# Fitting a nanobody to a PemK/MazF toxin

A loop phenylalanine is the landmark of this site on the target, a type II toxin-antitoxin system PemK/MazF family toxin from Methanomicrobiaceae. The binder is a 122-residue nanobody. All structures and effects here are computed: plausible predictions, but untested by experiment.

Target sequence: MVQAGDVVLASGLFPGDRKVRPAVVISGEDPEVILVCPVSSKQPSGAAWVAVDLHDFAEGGLDFFAESYVNLSHRCRIRPSALVGKRKGRLSAETTLAICRYVEEGE

Starting binder, numbered sequentially rather than by an antibody scheme: QVQLQESGGGLVQAGDSLRLSCTTSGSDFSLYIFGWFRQAPGEEREFGASITGDGGIIYADSVKGRFTISRDNAKNTVYLQMNSLKAEDTAVYYCAARPSSWDYYYNDEIYWGQGTQVTVSS

In silico complex, binder last:
Amino acid sequence: MVQAGDVVLASGLFPGDRKVRPAVVISGEDPEVILVCPVSSKQPSGAAWVAVDLHDFAEGGLDFFAESYVNLSHRCRIRPSALVGKRKGRLSAETTLAICRYVEEGE
Amino acid sequence: QVQLQESGGGLVQAGDSLRLSCTTSGSDFSLYIFGWFRQAPGEEREFGASITGDGGIIYADSVKGRFTISRDNAKNTVYLQMNSLKAEDTAVYYCAARPSSWDYYYNDEIYWGQGTQVTVSS
Repeated sequence: MVQAGDVVLASGLFPGDRKVRPAVVISGEDPEVILVCPVSSKQPSGAAWVAVDLHDFAEGGLDFFAESYVNLSHRCRIRPSALVGKRKGRLSAETTLAICRYVEEGE
Repeated sequence: QVQLQESGGGLVQAGDSLRLSCTTSGSDFSLYIFGWFRQAPGEEREFGASITGDGGIIYADSVKGRFTISRDNAKNTVYLQMNSLKAEDTAVYYCAARPSSWDYYYNDEIYWGQGTQVTVSS
């Protein structure tokens, strides 16, 4: 369904917030739980992050034609039903590995 | 909804300059990030340049140094100044817009203009 490095839209990424936001999939192996990191238009305060733009995409991602930030410190577990619409793109293997390695190191 | 209309395309010779314009309507210009993309026959749409509301600019390597993106907030218009044009710049050029903040982003749609043809003859 989804895999690490996929960029998706999802709701429920923050408590009390119903807005649909972009996120990078970290893990989608569990059919009931998707682990994601939110993407923001501004650098997240007090958090680890990595900048991404179109150069980081292997597929799609046209929406990311200006610099955006993956919040590596805010890891969200969401149900597949929280996904909105189709996958927006997929990051390069290099960018995906860097993100997942950081998240796995357990900050 | 924002609506985008490109203009300024045409037939020019290699080495010439051309200025494209993208005029917006139907929404607040200041809420959007803008970009110029291009699509040559038989190819996928390719990023050219983008500009944010606070002036952040990105160029694709293929156009850096030759193209300049700018915006005029008073005229609700985004420009692409294209200098030192080459035959490989031949394409339909599209203006693109999306909301500047992901915090207000409900539907992840890029708004596209209809495109303007640029043809560079050698």

That phenylalanine, F65, meets binder residues I33 in CDR1, S50 in CDR2, R98 in CDR3, and F37 and F47 in the framework. Other CDR3 residues reach the target's R21, S41 and K88. Each mutant is compared with the working design, the best so far, which changes only when an edit improves on it.

## The F65 loop and the CDR3 surface

Is the G35V mutant predicted to bind more or less avidly than the working design? Far less avidly. The binder's G35, in CDR1, grazes target F65, and with valine the model finds no reliable placement for the binder. A branched side chain may take space the ring needs.

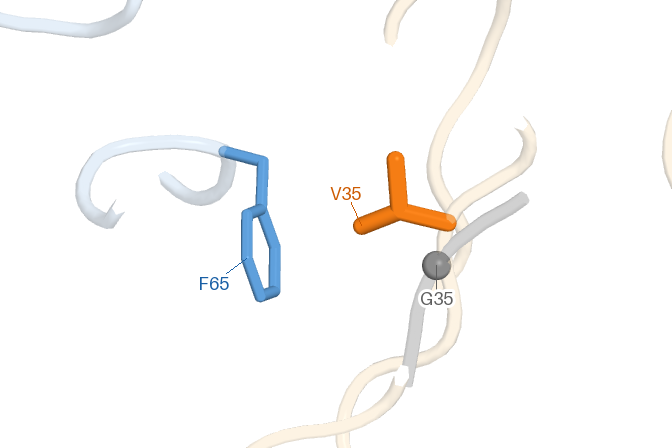
G35V beside target F65, with the old side chain gray, the new one orange and target residues blue. Dashes in these pictures mark polar contacts in a single prediction; a bond that most other predictions lack is treated as absent in the text.

Is it true that Y104Q would impair recognition of the target? True, the model predicts. Neither side chain holds a lasting target contact from this CDR3 position. Nearby, S100 gains a backbone hydrogen bond to target S41, but W102 loses target D63 and S68, and Y105 leaves target L9. The tyrosine may help shape the loop.

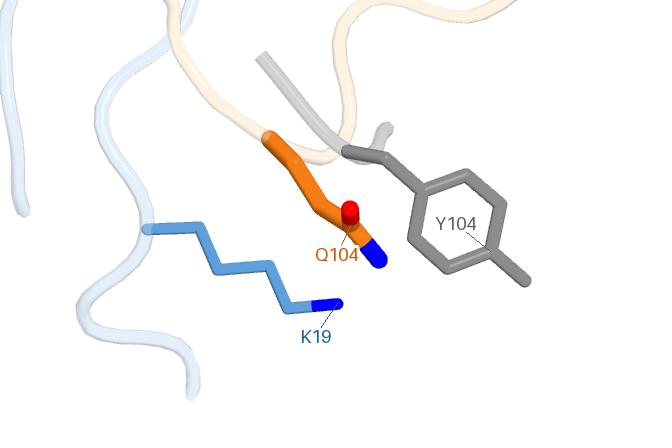
Y104Q with target K19.

Should the binder bind better or worse after I110F? Worse, apparently. In CDR3, I110 rests against target L62 and D63, whereas the mutant cannot be placed with confidence. Phenylalanine is also hydrophobic, so its larger, flatter shape is the likely difficulty.

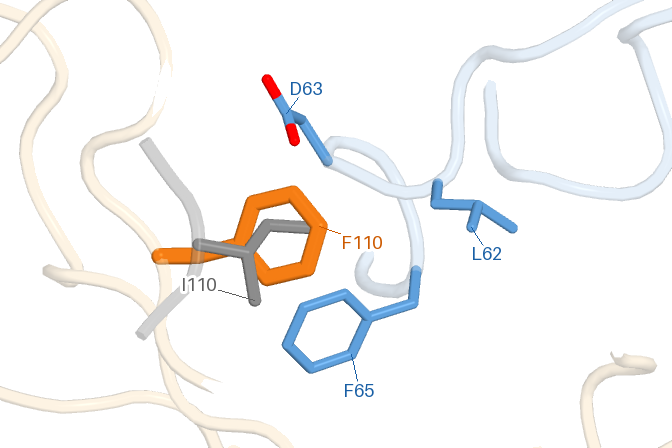
I110F with target L62, D63 and F65.

Which way does predicted binding move with Y105K? It stays about flat. This CDR3 tyrosine lies against target L9 and hydrogen-bonds to D63, while lysine only brushes V20. The binder's D103 also loses its salt bridge to target R21. In possible compensation, Y104 settles onto L9 and V20, and the S100 backbone bonds to S41.

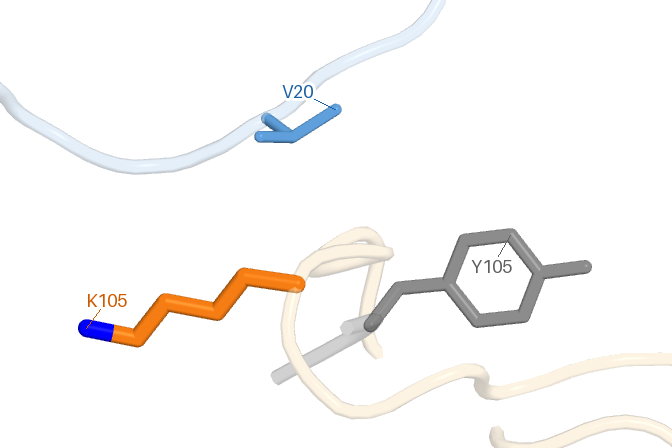
Y105K with target V20, the old binder laid onto the new pose.

Would the D103L mutant bind more or less avidly? Far less avidly, by prediction. Leucine cannot form this CDR3 aspartate's salt bridge with target R21, and no dependable pose emerges. Yet Y105K loses that bridge without evident cost, so aspartate may also support the loop's conformation.

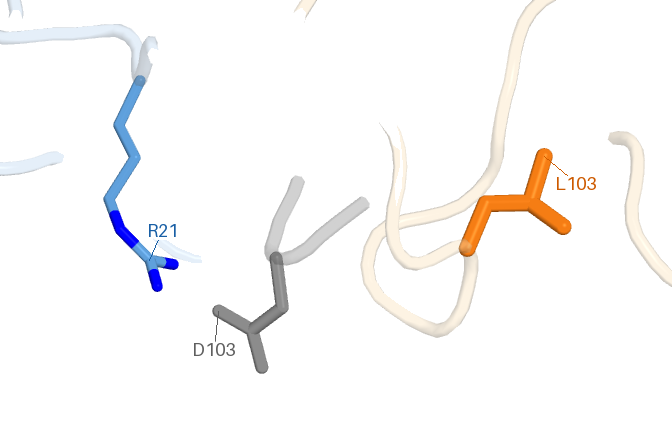
D103L with target R21, the mutant laid onto the earlier design's pose.

Suppose someone claims that S100A impairs recognition. Is that so? No, predicted recognition holds steady. Serine and alanine both just skim target S41 from CDR3, suggesting that the hydroxyl contributes little.

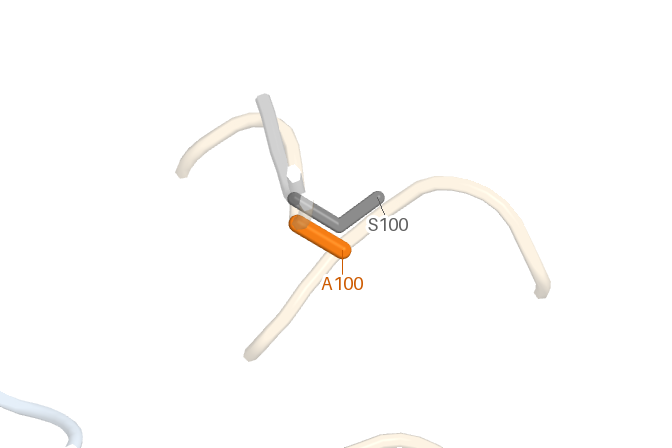
S100A, with no target residue close enough to be drawn.

## Around F65 and D63

Is binding expected to be better or worse after F34Y? Neither; it should be similar. Both rings at this CDR1 position make only glancing contact with target F65, and the added hydroxyl seems to be accommodated.

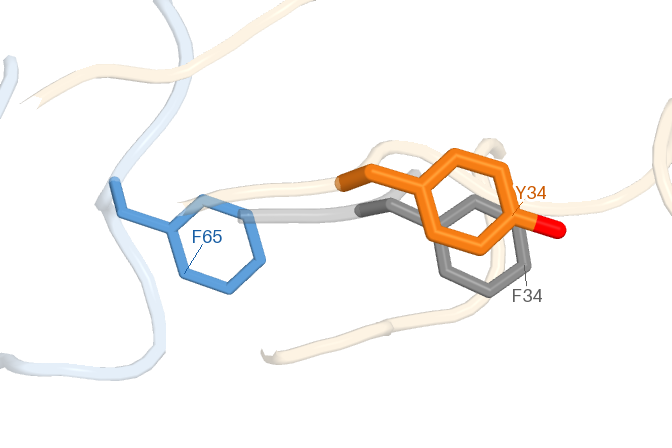
F34Y with target F65.

In which direction does R98T take modelled binding? Sharply downward. From CDR3, R98 hydrogen-bonds to the backbone of target D63 and lies against D63 and F65. Threonine probably lacks the reach for either job, and the mutant has no convincing placement.

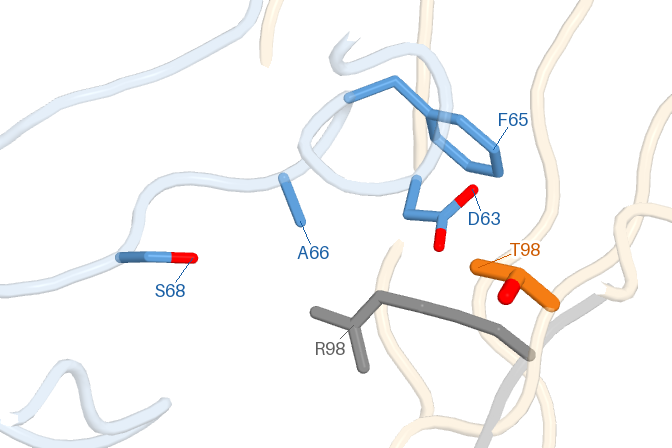
R98T with target D63, F65, A66 and S68.

Does the model have the G35K mutant binding more or less avidly? Far less avidly. Where glycine lightly touches target F65, lysine leaves the binding mode unresolved. It differs greatly from valine, so the shared problem is probably the added bulk.

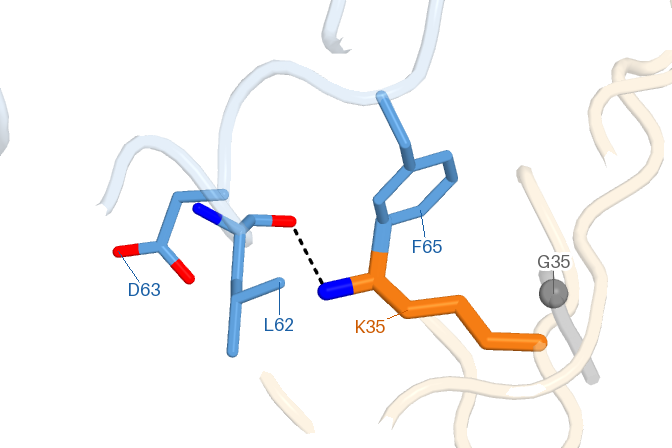
G35K with target L62, D63 and F65.

Y105E would impair recognition: true or false? True, as predicted here. Glutamate gives up the tyrosine's contacts with target L9 and D63 and keeps none of its own. The binder's Y106 takes over L9, but the W102 bond to target S68 and the D103 bridge to R21 disappear. Since lysine is tolerated, a negative charge near target D63 may be the liability.

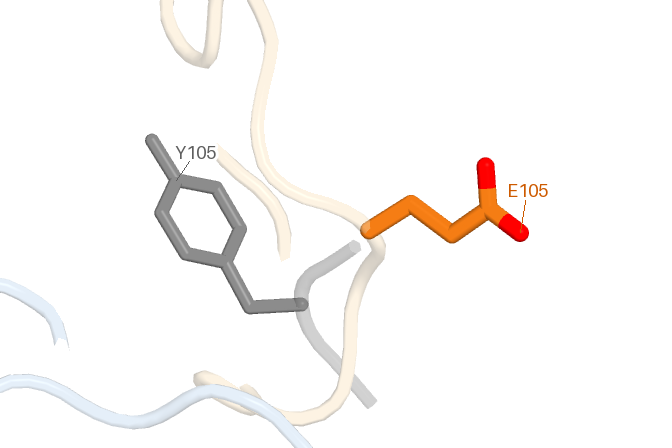
Y105E, the old binder laid onto the new pose, with no target residue close enough to be drawn.

Would binding be better or worse after F34Q? Much worse, the model suggests, and the pose becomes uncertain. The phenylalanine's faint contact with target F65 hardly explains this. Because tyrosine is tolerated, an aromatic ring here may support the nanobody's own structure.

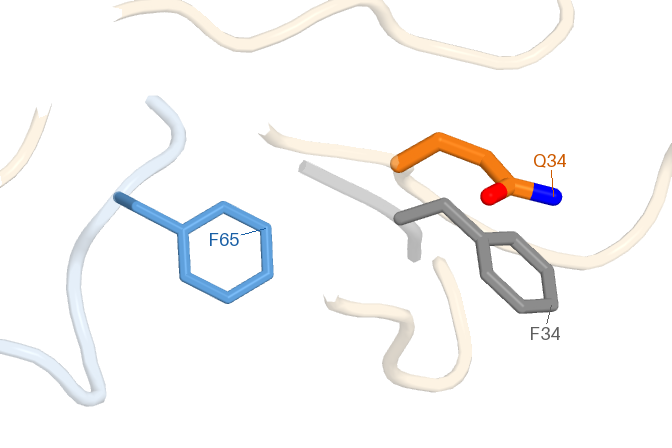
F34Q with target F65.

## CDR3 against the target's strands

Where does predicted binding go with D108Y? Upward. The CDR3 aspartate forms a salt bridge with target K88 but also sits near the like-charged D63. Tyrosine lies against target L9, V20 and V84 and has a backbone hydrogen bond with K88, although the binder's I33 slips off target A66. Hydrophobic contact and relief from repulsion plausibly outweigh the lost bridge. The working design now carries D108Y.

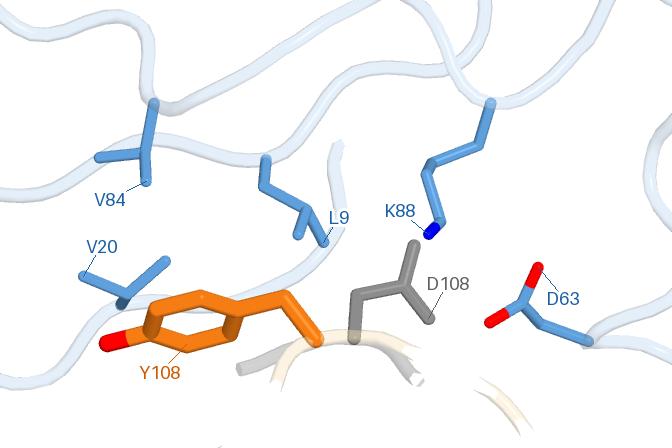
D108Y with target L9, V20, D63, V84 and K88.

Is the W102Y mutant expected to bind more or less avidly than this working design? Far less avidly. The CDR3 tryptophan contacts target P22, S40, S41, D63 and F64 and hydrogen-bonds to S68. Tyrosine keeps most of this, trading D63 for contact with V39 and S68. Elsewhere, binder I33, S100 and D103 pick up target A66, S41 and K19, respectively. These contacts do not explain the drop; the smaller ring may fill the site less well.

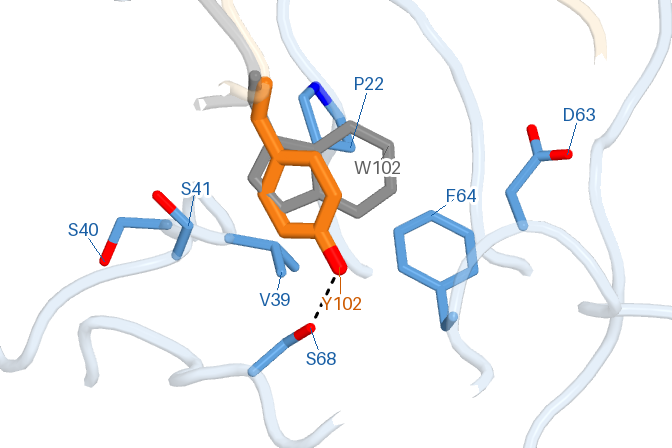
W102Y with target P22, V39, S40, S41, D63, F64 and S68.

## The cradle for F65 and the neighboring patch

Is it fair to say that G35M would impair recognition? Yes, severely, according to the model. Glycine's light touch on target F65 gives way to a complex with no settled arrangement. Branched, charged and flexible hydrophobic side chains all fare badly here, which points to a lack of room.

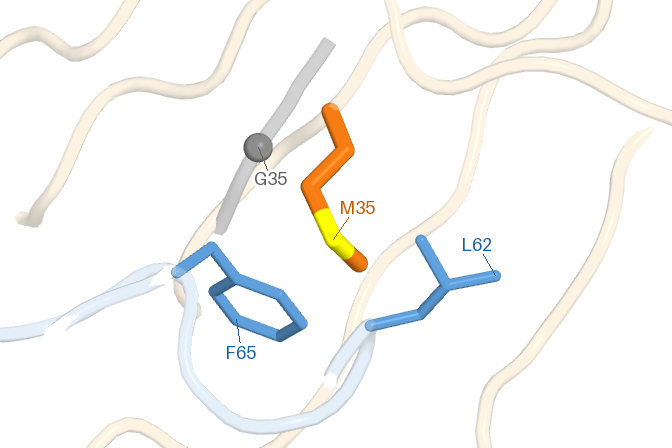
G35M with target L62 and F65.

Should binding be better or worse after I33R? Much worse, it appears. In CDR1, I33 presses against target F65, and with arginine no trustworthy pose is found. A long, charged side chain is probably a poor substitute for this compact hydrophobic contact.

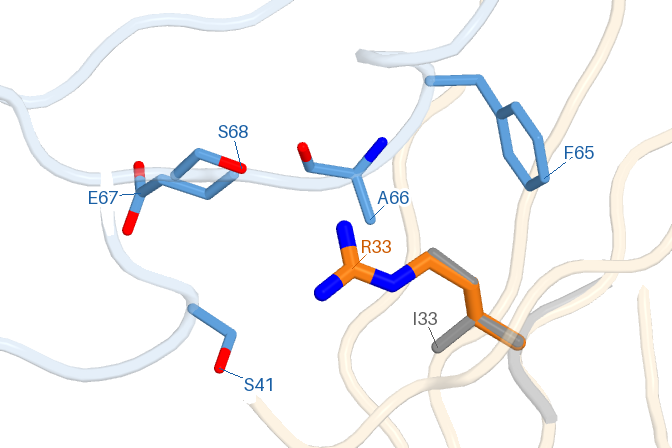
I33R with target S41, F65, A66, E67 and S68, the mutant laid onto the earlier design's pose.

Which way does I33V move computed binding? Steeply downward. Valine still meets target F65 and adds A66, and the S100 backbone bonds to target S41, but framework W112 loses target L62. The contacts give no clear account of so large a fall. Together with I33R, it suggests that isoleucine's exact size and shape matter.

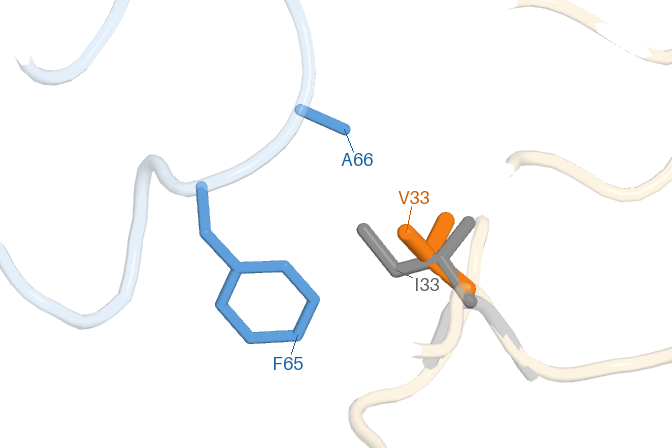
I33V with target F65 and A66.

Would the A96M mutant bind more or less avidly? More avidly, the model predicts. At the base of CDR3, alanine scarcely reaches target F65, while methionine sits against the ring, probably filling spare space. The Y104 backbone also gains a hydrogen bond to target R21, and Y108 gains one to D63. A96M joins D108Y in the working design.

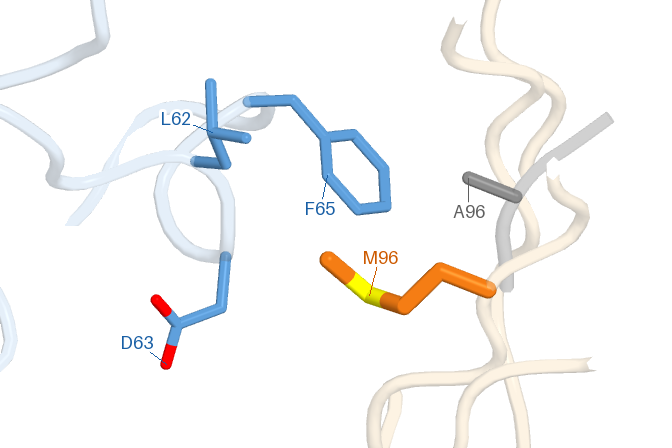
A96M with target L62, D63 and F65.

With M96 in place, is it true that W102Y would impair recognition? True, predicted recognition is impaired. Tryptophan now contacts target P22, V39, S40, S41 and S68, with backbone-mediated hydrogen bonds to R21, V39 and S41. Tyrosine retains the R21 bond and bonds to S68 and the S40 backbone, but loses V39 and the S41 bond. The binder's S101 also loses its bond to S41. In both backgrounds, the larger ring seems the better fit.

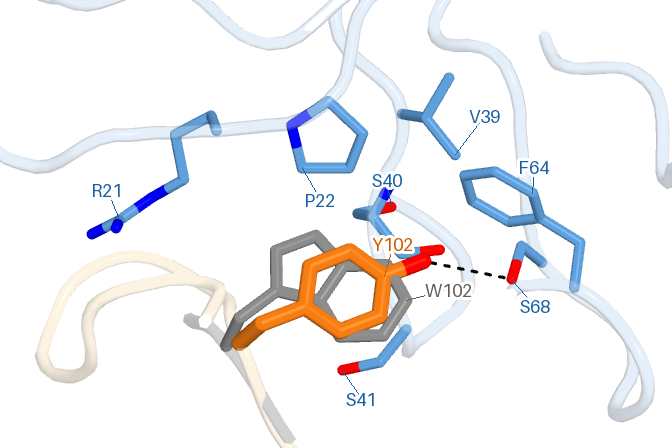
W102Y with target R21, P22, V39, S40, S41, F64 and S68.

## What this target wants

The best design carries D108Y and A96M. It is predicted to bind far better than the start, although its modelled interface is only moderately certain.

Final binder: QVQLQESGGGLVQAGDSLRLSCTTSGSDFSLYIFGWFRQAPGEEREFGASITGDGGIIYADSVKGRFTISRDNAKNTVYLQMNSLKAEDTAVYYCMARPSSWDYYYNYEIYWGQGTQVTVSS

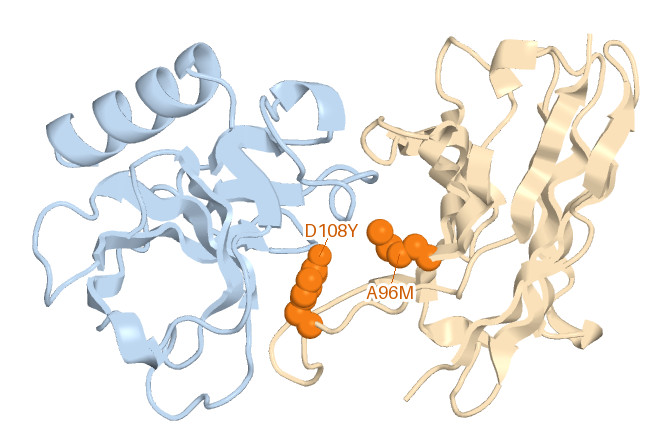
The whole final complex, target pale blue and binder pale orange, with side chains that differ from the start as orange spheres.

The predictions favor a close-fitting, largely hydrophobic cradle for target F65, made from binder I33, F37, F47, S50 and M96, with R98 reaching the D63 backbone. They favor glycine at binder position 35, an aromatic ring at 34, and isoleucine at 110 against target D63. Framework R45 and W112 cover target L62.

Along CDR3, they favor tryptophan at 102 against target P22 and V39 to S41, and tyrosine at 108, which finally touches L9, P22 and D63 and bonds backbone to backbone with V20. D103 and Y104 are worth keeping, perhaps for loop shape, while position 100 accepts alanine and 105 accepts lysine in the starting design.

The model disfavors added bulk at binder positions 35 and 110, smaller residues at 98 and 102, valine or arginine at 33, and acidic side chains at 105 and 108, near target D63.